Mutating a minibinder against 7,8-dihydroneopterin aldolase

The target is 7,8-dihydroneopterin aldolase, an enzyme of folate biosynthesis, from a Gemmatimonadota bacterium; the sequence shown may be one domain of the protein. The binding site spans strands, helices and loops, and it mixes hydrophobic side chains and glycines with several arginines.

Target sequence: MPGDWINVRGIRTFGHHGVTARERARGQVFEAHVALRLDLSQASRTDRLSDTVDYADVCLRVGRILGGKPCSLLEAVAGRVADELLSAYPPVDQVVVRLWKPGVAADLPHSGSPGVTVHRNREAGRTGP

Starting minibinder, 63 residues: MDELEKEFENLTPEQKKKFDEIVGTEPFRIFLQTKKLFAGDPEMQKNAKKQDKIYRKTIKKLQ

Modelled complex:
Amino acid sequence: MPGDWINVRGIRTFGHHGVTARERARGQVFEAHVALRLDLSQASRTDRLSDTVDYADVCLRVGRILGGKPCSLLEAVAGRVADELLSAYPPVDQVVVRLWKPGVAADLPHSGSPGVTVHRNREAGRTGP
Amino acid sequence: MDELEKEFENLTPEQKKKFDEIVGTEPFRIFLQTKKLFAGDPEMQKNAKKQDKIYRKTIKKLQ
């Protein structure tokens, strides 16, 4: 459906993801924004945290991956974040993860930070109806 | 206050400028926030110990 979305922006965590030995050793800031699709109609009526996804919990789960075991690629990190959020929140049927290195790498032009956007849908019918 | 943060705050303005040039003050502040937030997470604690040594070495070199 055109669905409701929970957005959590500006999750910044220090981590060591990267292809180069220098990135792996030195570390840097990673910034994520995530969007979770789910039906928010019940929470909007009840005003209960139990009827939605706790934003603080999302921040902790994302940060744990951003600051956790190093990956080489932003794509891998973003994919793990998306998979984690789908696993953690059964009512969520789609996740969008936007992930950046906000610091400028020495080898890049002055114009921006590298980033990725990853989409994941809940796997429908993994075991079938 | 975190011990590493105390050591950083004791640097002179000139030393803090050199610190910023070598490792970056904003990444350092995000590191301190990350360390505090995940103090109870074993894997994050392991990563933090390695990074803590790097920052501490840099601060000591500047003093």

Nothing here is measured in a laboratory: all structures and effects on binding are computed predictions.

At the start, the binder's third helix lies across target strand residues R12, T13, F14 and V29 and reaches target helix residues L60, G63 and R64. Its fourth helix meets the target around G67, H16 and R26. Each step makes one mutation in the current lead, the best design so far, and is judged against it.

Q: In step 1, does M44Y improve predicted binding over the starting design?

A: No, predicted binding declines sharply, and the starting design stays. In the binder's fourth helix, M44 rests against target R64 and G67. Tyrosine keeps only G67, and binder Q51 loses its hydrogen bond to target H16. A rigid ring may be too bulky to lie where the flexible methionine does.

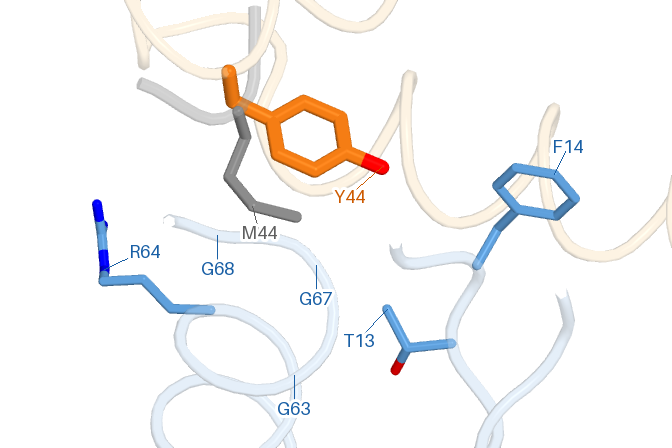
Close-up of M44Y, with the old side chain gray, the new one orange, and target residues including R64 and G67 blue. These views use one predicted model apiece and draw its polar contacts as dashes; the discussion ignores those that don't recur across predictions.

Q: Is F31I, in step 2, good or bad for binding?

A: Very bad, by the prediction, so it is set aside. Position 31, in the binder's third helix, touches target F14 with either side chain. With isoleucine, however, binder T34 loses its contact with target T13 and its hydrogen bond to the target F14 backbone. Exchanging a flat ring for a branched chain may shift how the helix sits.

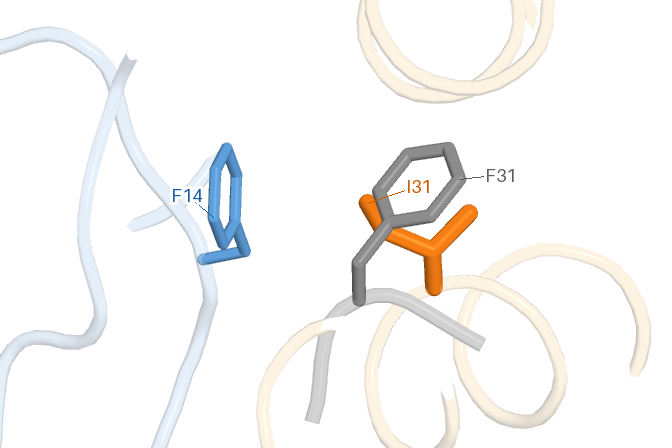
Close-up of F31I beside target F14.

Q: Could L37I, in step 3, boost the binder's affinity?

A: Yes, it is predicted to boost binding, and it becomes the current lead. In the third helix, binder L37 leans on target L60, whereas isoleucine only grazes it. Binder M44 also loses touch with target R64. These thinner contacts do not explain the gain.

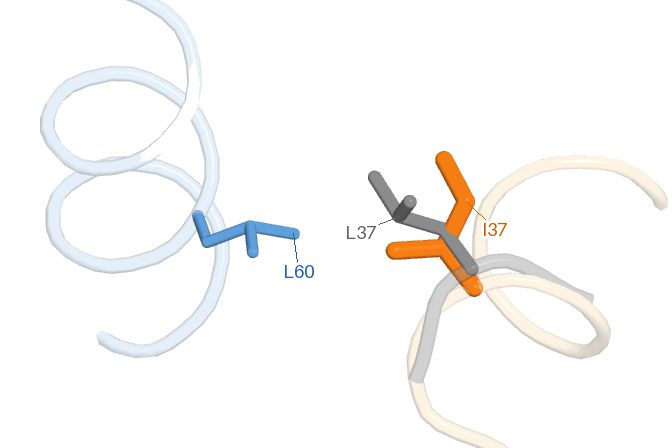
Close-up of L37I beside target L60.

Q: Would you keep or drop I30H, the mutation in step 4?

A: Drop it; modelled binding suffers badly. From the third helix, binder I30 nestles among target R12, T13, F14 and V29. Histidine retains R12 and V29 but leaves T13 and F14. A flat, polar ring is probably a poor match for a strand surface that accommodates a compact hydrocarbon.

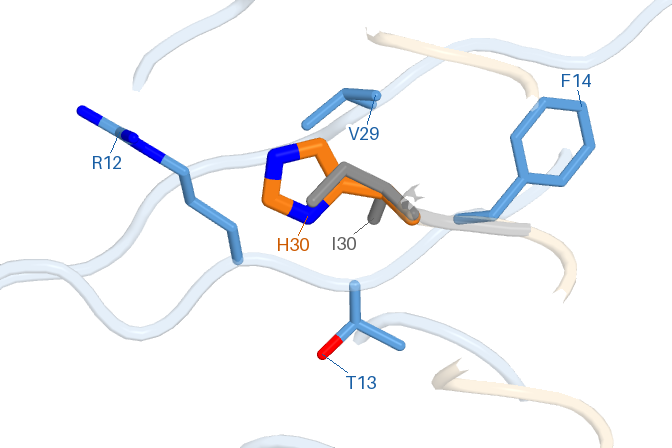
Close-up of I30H with target R12, T13, F14 and V29.

Q: Compared with the current lead, does the F31L version in step 5 bind better?

A: No, predicted binding declines steeply, and the lead is unchanged. Binder F31 lies against target F14, but the leucine variant cannot be placed reliably, so its contacts are unknown. Loss of the aromatic pairing is a possible cause, with no dependable structure to support it.

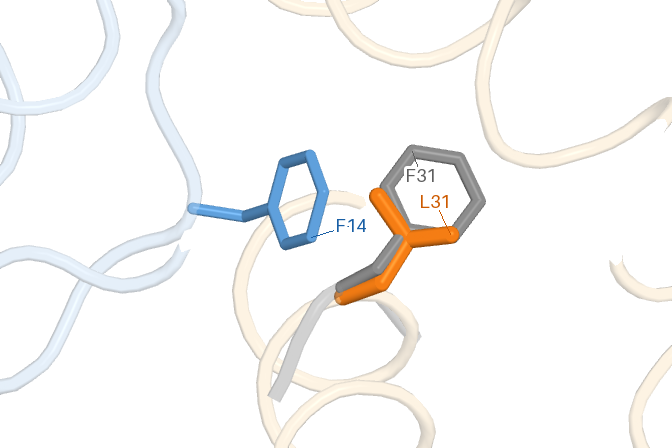
Close-up of F31L beside target F14.

Q: Good or bad for binding in step 6: T34D?

A: Bad, with a large predicted loss, so threonine stays. In the third helix, binder T34 touches target T13 and hydrogen-bonds to the target F14 backbone. Aspartate does the same, and binder P27 even gains contact with target F14, so the contacts do not account for the result. One plausible cost is stripping water from a charged carboxylate.

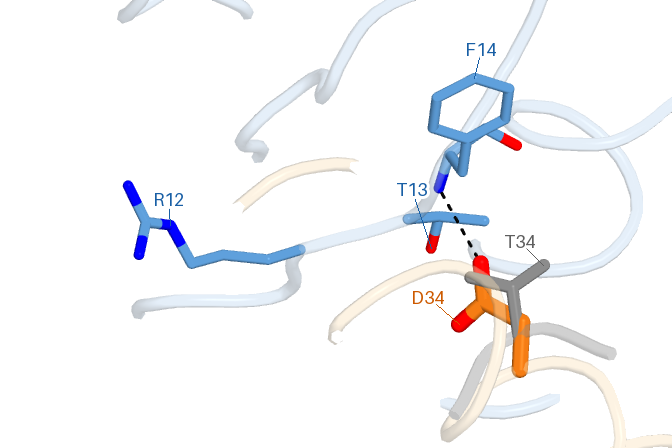
Close-up of T34D with target R12, T13 and F14.

Q: Could F38H, in step 7, strengthen binding?

A: No, binding is expected to stay level, and the lead keeps phenylalanine. At this position in the third helix, either ring covers target L60, G63 and R64. With histidine, binder D41 and M44 also settle against target R64, and binder N47 gains a hydrogen bond to the target G68 backbone, all without a clear benefit. The position seems to accept a more polar ring that covers the same surface.

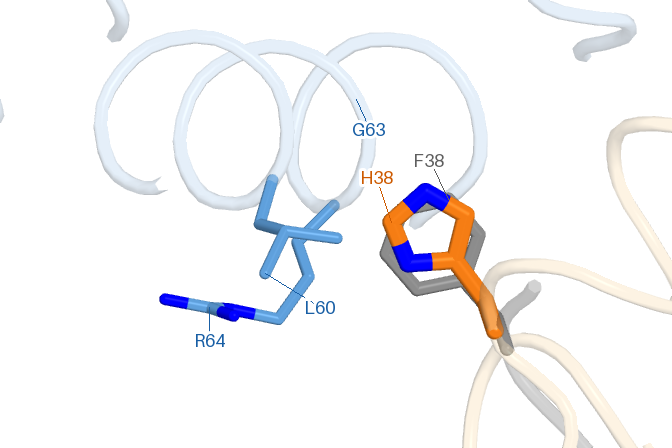
Close-up of F38H with target L60, G63 and R64.

Q: Would you keep the M44L variant of step 8 or drop it?

A: Either way; computed binding hardly shifts, and the lead stays as it is. In the current lead, binder M44 touches only target G67, while leucine also reaches target R64 and G68. An aliphatic replacement appears to fit better than tyrosine does, but a wider footprint alone brings no evident gain.

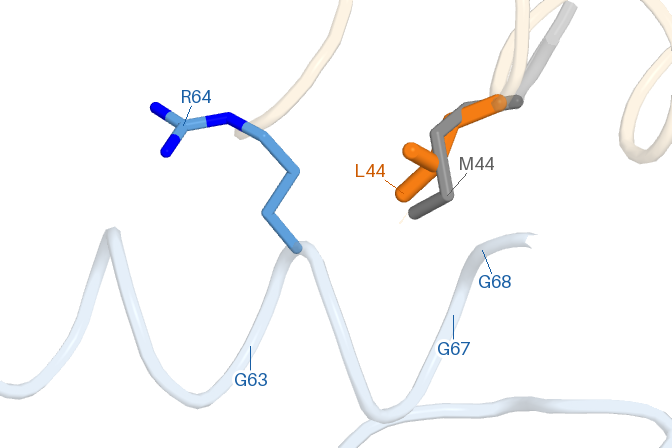
Close-up of M44L with target G63, R64, G67 and G68.

Q: Does Q51K, in step 9, improve on the current lead's binding?

A: No, predicted binding falls a long way, and the mutation is discarded. In the fourth helix, binder Q51 touches target F14 and hydrogen-bonds to target H16 and the target R26 backbone. Lysine keeps the F14 contact and the backbone bond, and binder T34 gains contact with target F14. However, lysine loses the H16 bond and lies against target R26, where the neighbouring positive charges probably repel.

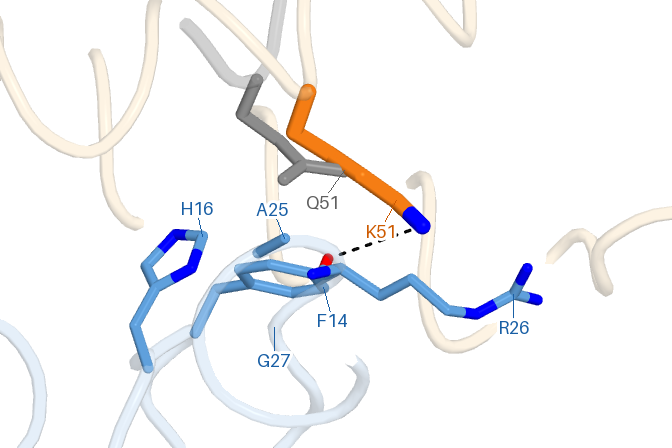
Close-up of Q51K with target F14, H16 and R26.

Q: Is step 10, E26M, good or bad for binding?

A: Bad; modelled binding weakens, so glutamate stays. Binder E26, in the third helix, forms a salt bridge with target R12. Methionine gives this up and rests on target V29 and P102 instead. The new hydrophobic contacts apparently do not repay the loss of the charge pair.

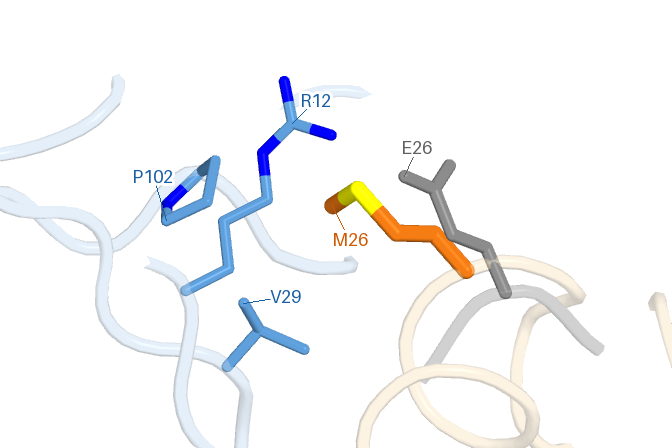
Close-up of E26M with target R12, V29 and P102.

Q: Could Q51A, in step 11, raise affinity for the target?

A: Yes, predicted affinity rises, and Q51A joins L37I in the current lead. Alanine still touches target F14 but cannot make glutamine's hydrogen bonds to target H16 and R26. Meanwhile, binder N47 gains hydrogen bonds from its own backbone to target H16 and to the backbone of target G68, and binder T34 comes against target F14. A small side chain may let the fourth helix settle closer, so that a neighbour supplies the polar contacts.

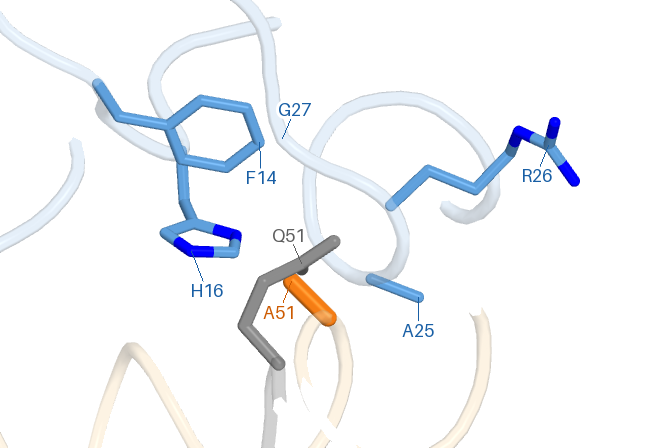
Close-up of Q51A with target F14, H16 and R26.

Q: Keep or drop T34M, from step 12?

A: Drop it; predicted binding suffers. Binder T34 now touches target T13 and F14 and hydrogen-bonds to the F14 backbone. Methionine keeps target T13 and reaches target G63, but loses both the packing and the bond at F14. Taken with T34D, this suggests that the position suits a small, uncharged side chain able to hydrogen-bond.

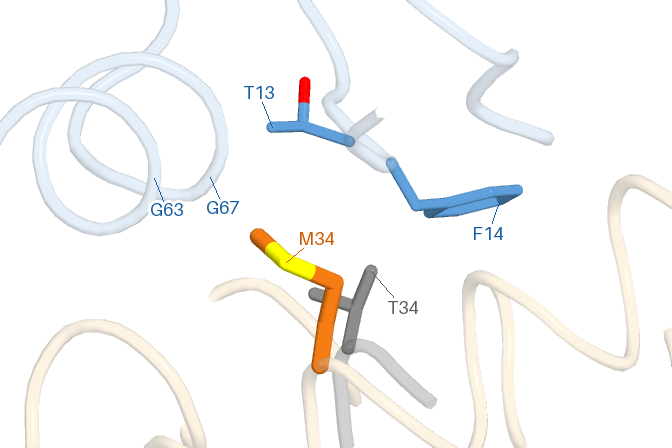
Close-up of T34M with target T13, F14, G63 and G67.

Q: In step 13, does the I30L version bind better than the current lead?

A: No, computed binding declines greatly, and isoleucine stays. Like histidine, leucine holds on to target R12 and V29 while losing T13 and F14. Binder T34 also stops packing against target T13 and F14, and binder F38 leaves target L60. Since leucine and isoleucine are isomers, the location of the branch probably matters more here than size or hydrophobicity.

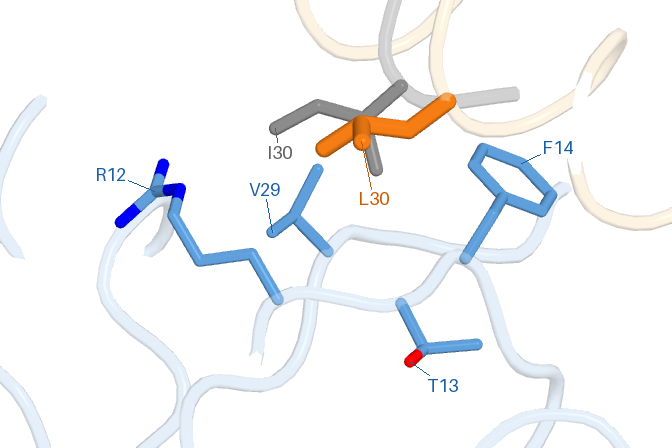
Close-up of I30L with target R12, T13, F14 and V29.

Q: Good or bad in step 14: F31L, now in a lead that carries Q51A?

A: Neither good nor bad, as predicted binding is about the same, and phenylalanine remains. Leucine preserves the contact with target F14, although binder E43 parts from target K69 and binder K50 from target A25. The leads in steps 5 and 14 differ only by Q51A, which suggests that alanine there makes position 31 more forgiving. An outcome in one background need not carry over to another.

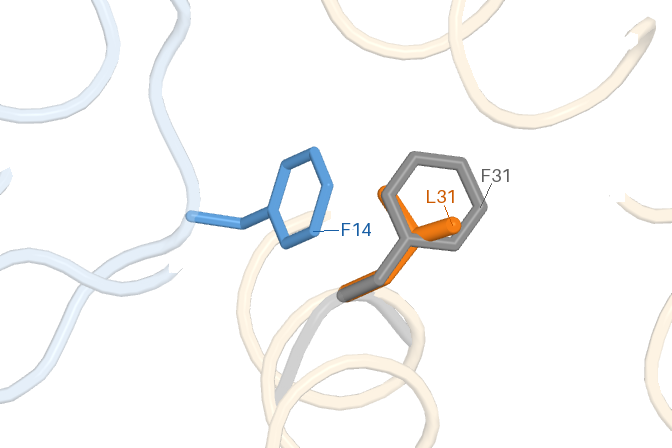
Close-up of F31L beside target F14.

Q: Could M44I, in step 15, boost binding?

A: Yes, it is expected to boost binding, and it is carried into the current lead. Where binder M44 touches only target G67, isoleucine also lies against target R64. Leucine reaches that arginine too without a gain, so the contact alone is not the explanation. Isoleucine's branch near the backbone may fit this part of the target helix more snugly.

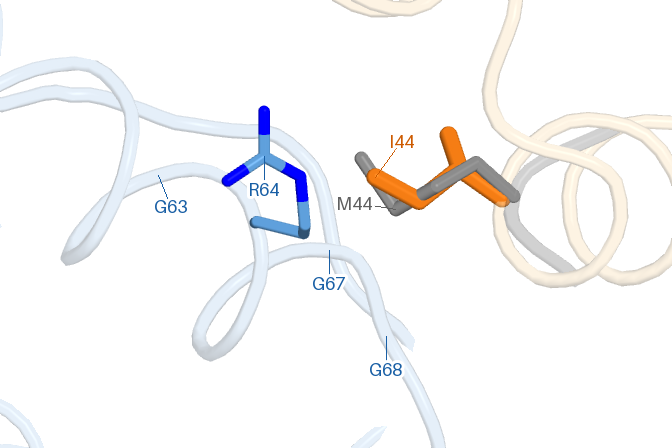
Close-up of M44I with target G63, R64, G67 and G68.

Q: Would you keep V23A, from step 16, or drop it?

A: Either way; predicted binding holds about steady, and the lead retains valine. Binder V23, in the second helix, only brushes target R26, and alanine makes no lasting contact with the target. There seems to be little to lose at this edge of the interface.

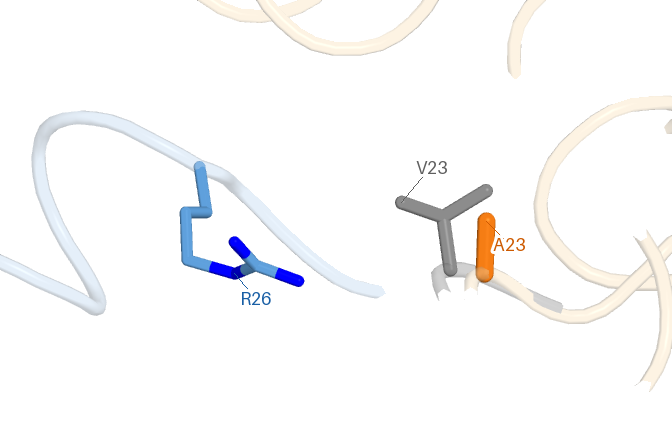
Close-up of V23A beside target R26.

Q: Against the current lead, does F38D in step 17 improve binding?

A: No, modelled binding declines severely, and the mutation is left behind. Aspartate forms a salt bridge with target R64 but gives up the ring's packing across target L60, G63 and R64. Binder T34 also loses its packing against target F14. Given that histidine is tolerated, covering this surface appears to matter more than pairing with its charge.

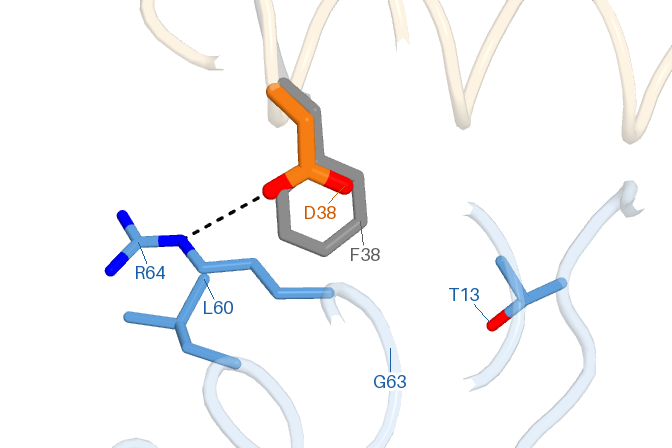
Close-up of F38D with target T13, L60, G63 and R64.

Q: Is A51H, in step 18, good or bad for binding?

A: Bad, by a wide predicted margin, so alanine stays. Binder A51 touches only target F14, whereas histidine adds target H16 and R26 and a hydrogen bond to the R26 backbone. Yet binder N47 loses its bonds to target H16 and G68, and binder K50 leaves target A25. As glutamine and lysine may also do, the larger side chain seems to make its own contacts while holding its neighbours away.

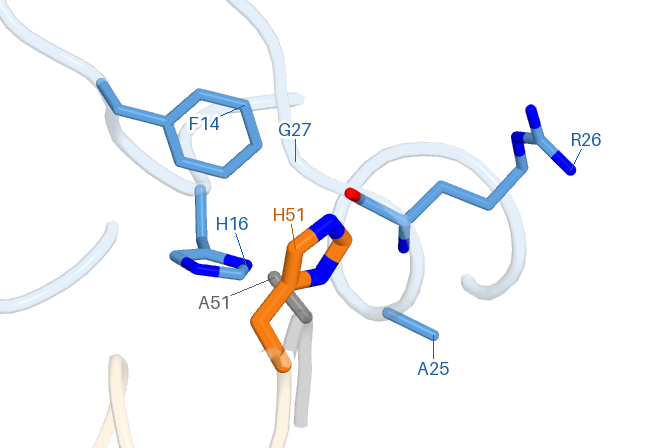
Close-up of A51H with target F14, H16, A25 and R26.

The best design overall is the lead from step 15, which carries L37I, Q51A and M44I. It is predicted to bind far better than the starting design, and its interface is modelled with confidence.

Final sequence: MDELEKEFENLTPEQKKKFDEIVGTEPFRIFLQTKKIFAGDPEIQKNAKKADKIYRKTIKKLQ

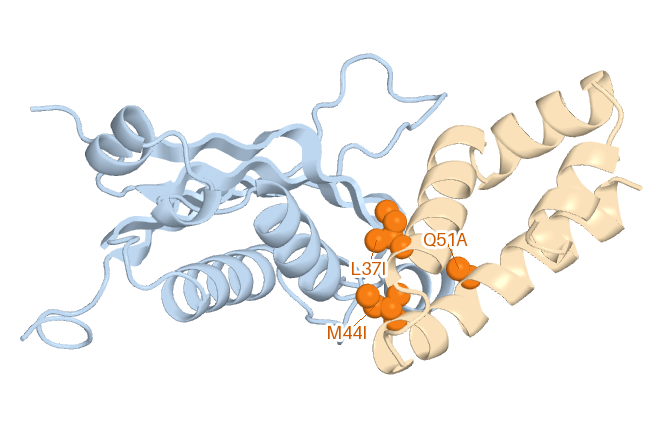
The whole final complex, with the target pale blue, the binder pale orange, and the side chains changed by L37I, M44I and Q51A as orange spheres.

Against this target, the predictions favor a binder whose third helix fits the strands closely. That means isoleucine at binder position 30, against target R12, T13 and V29, and threonine at 34, bonded to the target F14 backbone. They also favor glutamate at binder position 26, paired with target R12, and a ring at 38, phenylalanine or histidine, over target L60, G63 and R64. Phenylalanine is the safest choice at binder position 31, where leucine is tolerated only alongside Q51A. Isoleucine is preferred at 37, for reasons the contacts leave open.

In the binder's fourth helix, the predictions favor compact side chains: isoleucine at 44, against target R64 and G67, and alanine at 51, which seems to let binder N47 reach target H16 and G68. They disfavor tyrosine at binder position 44, lysine or histidine at 51, leucine or histidine at 30, isoleucine at 31, methionine at 26 or 34, and aspartate at 34 or 38. A new contact or salt bridge is best avoided if it costs the close fit of the residues around it.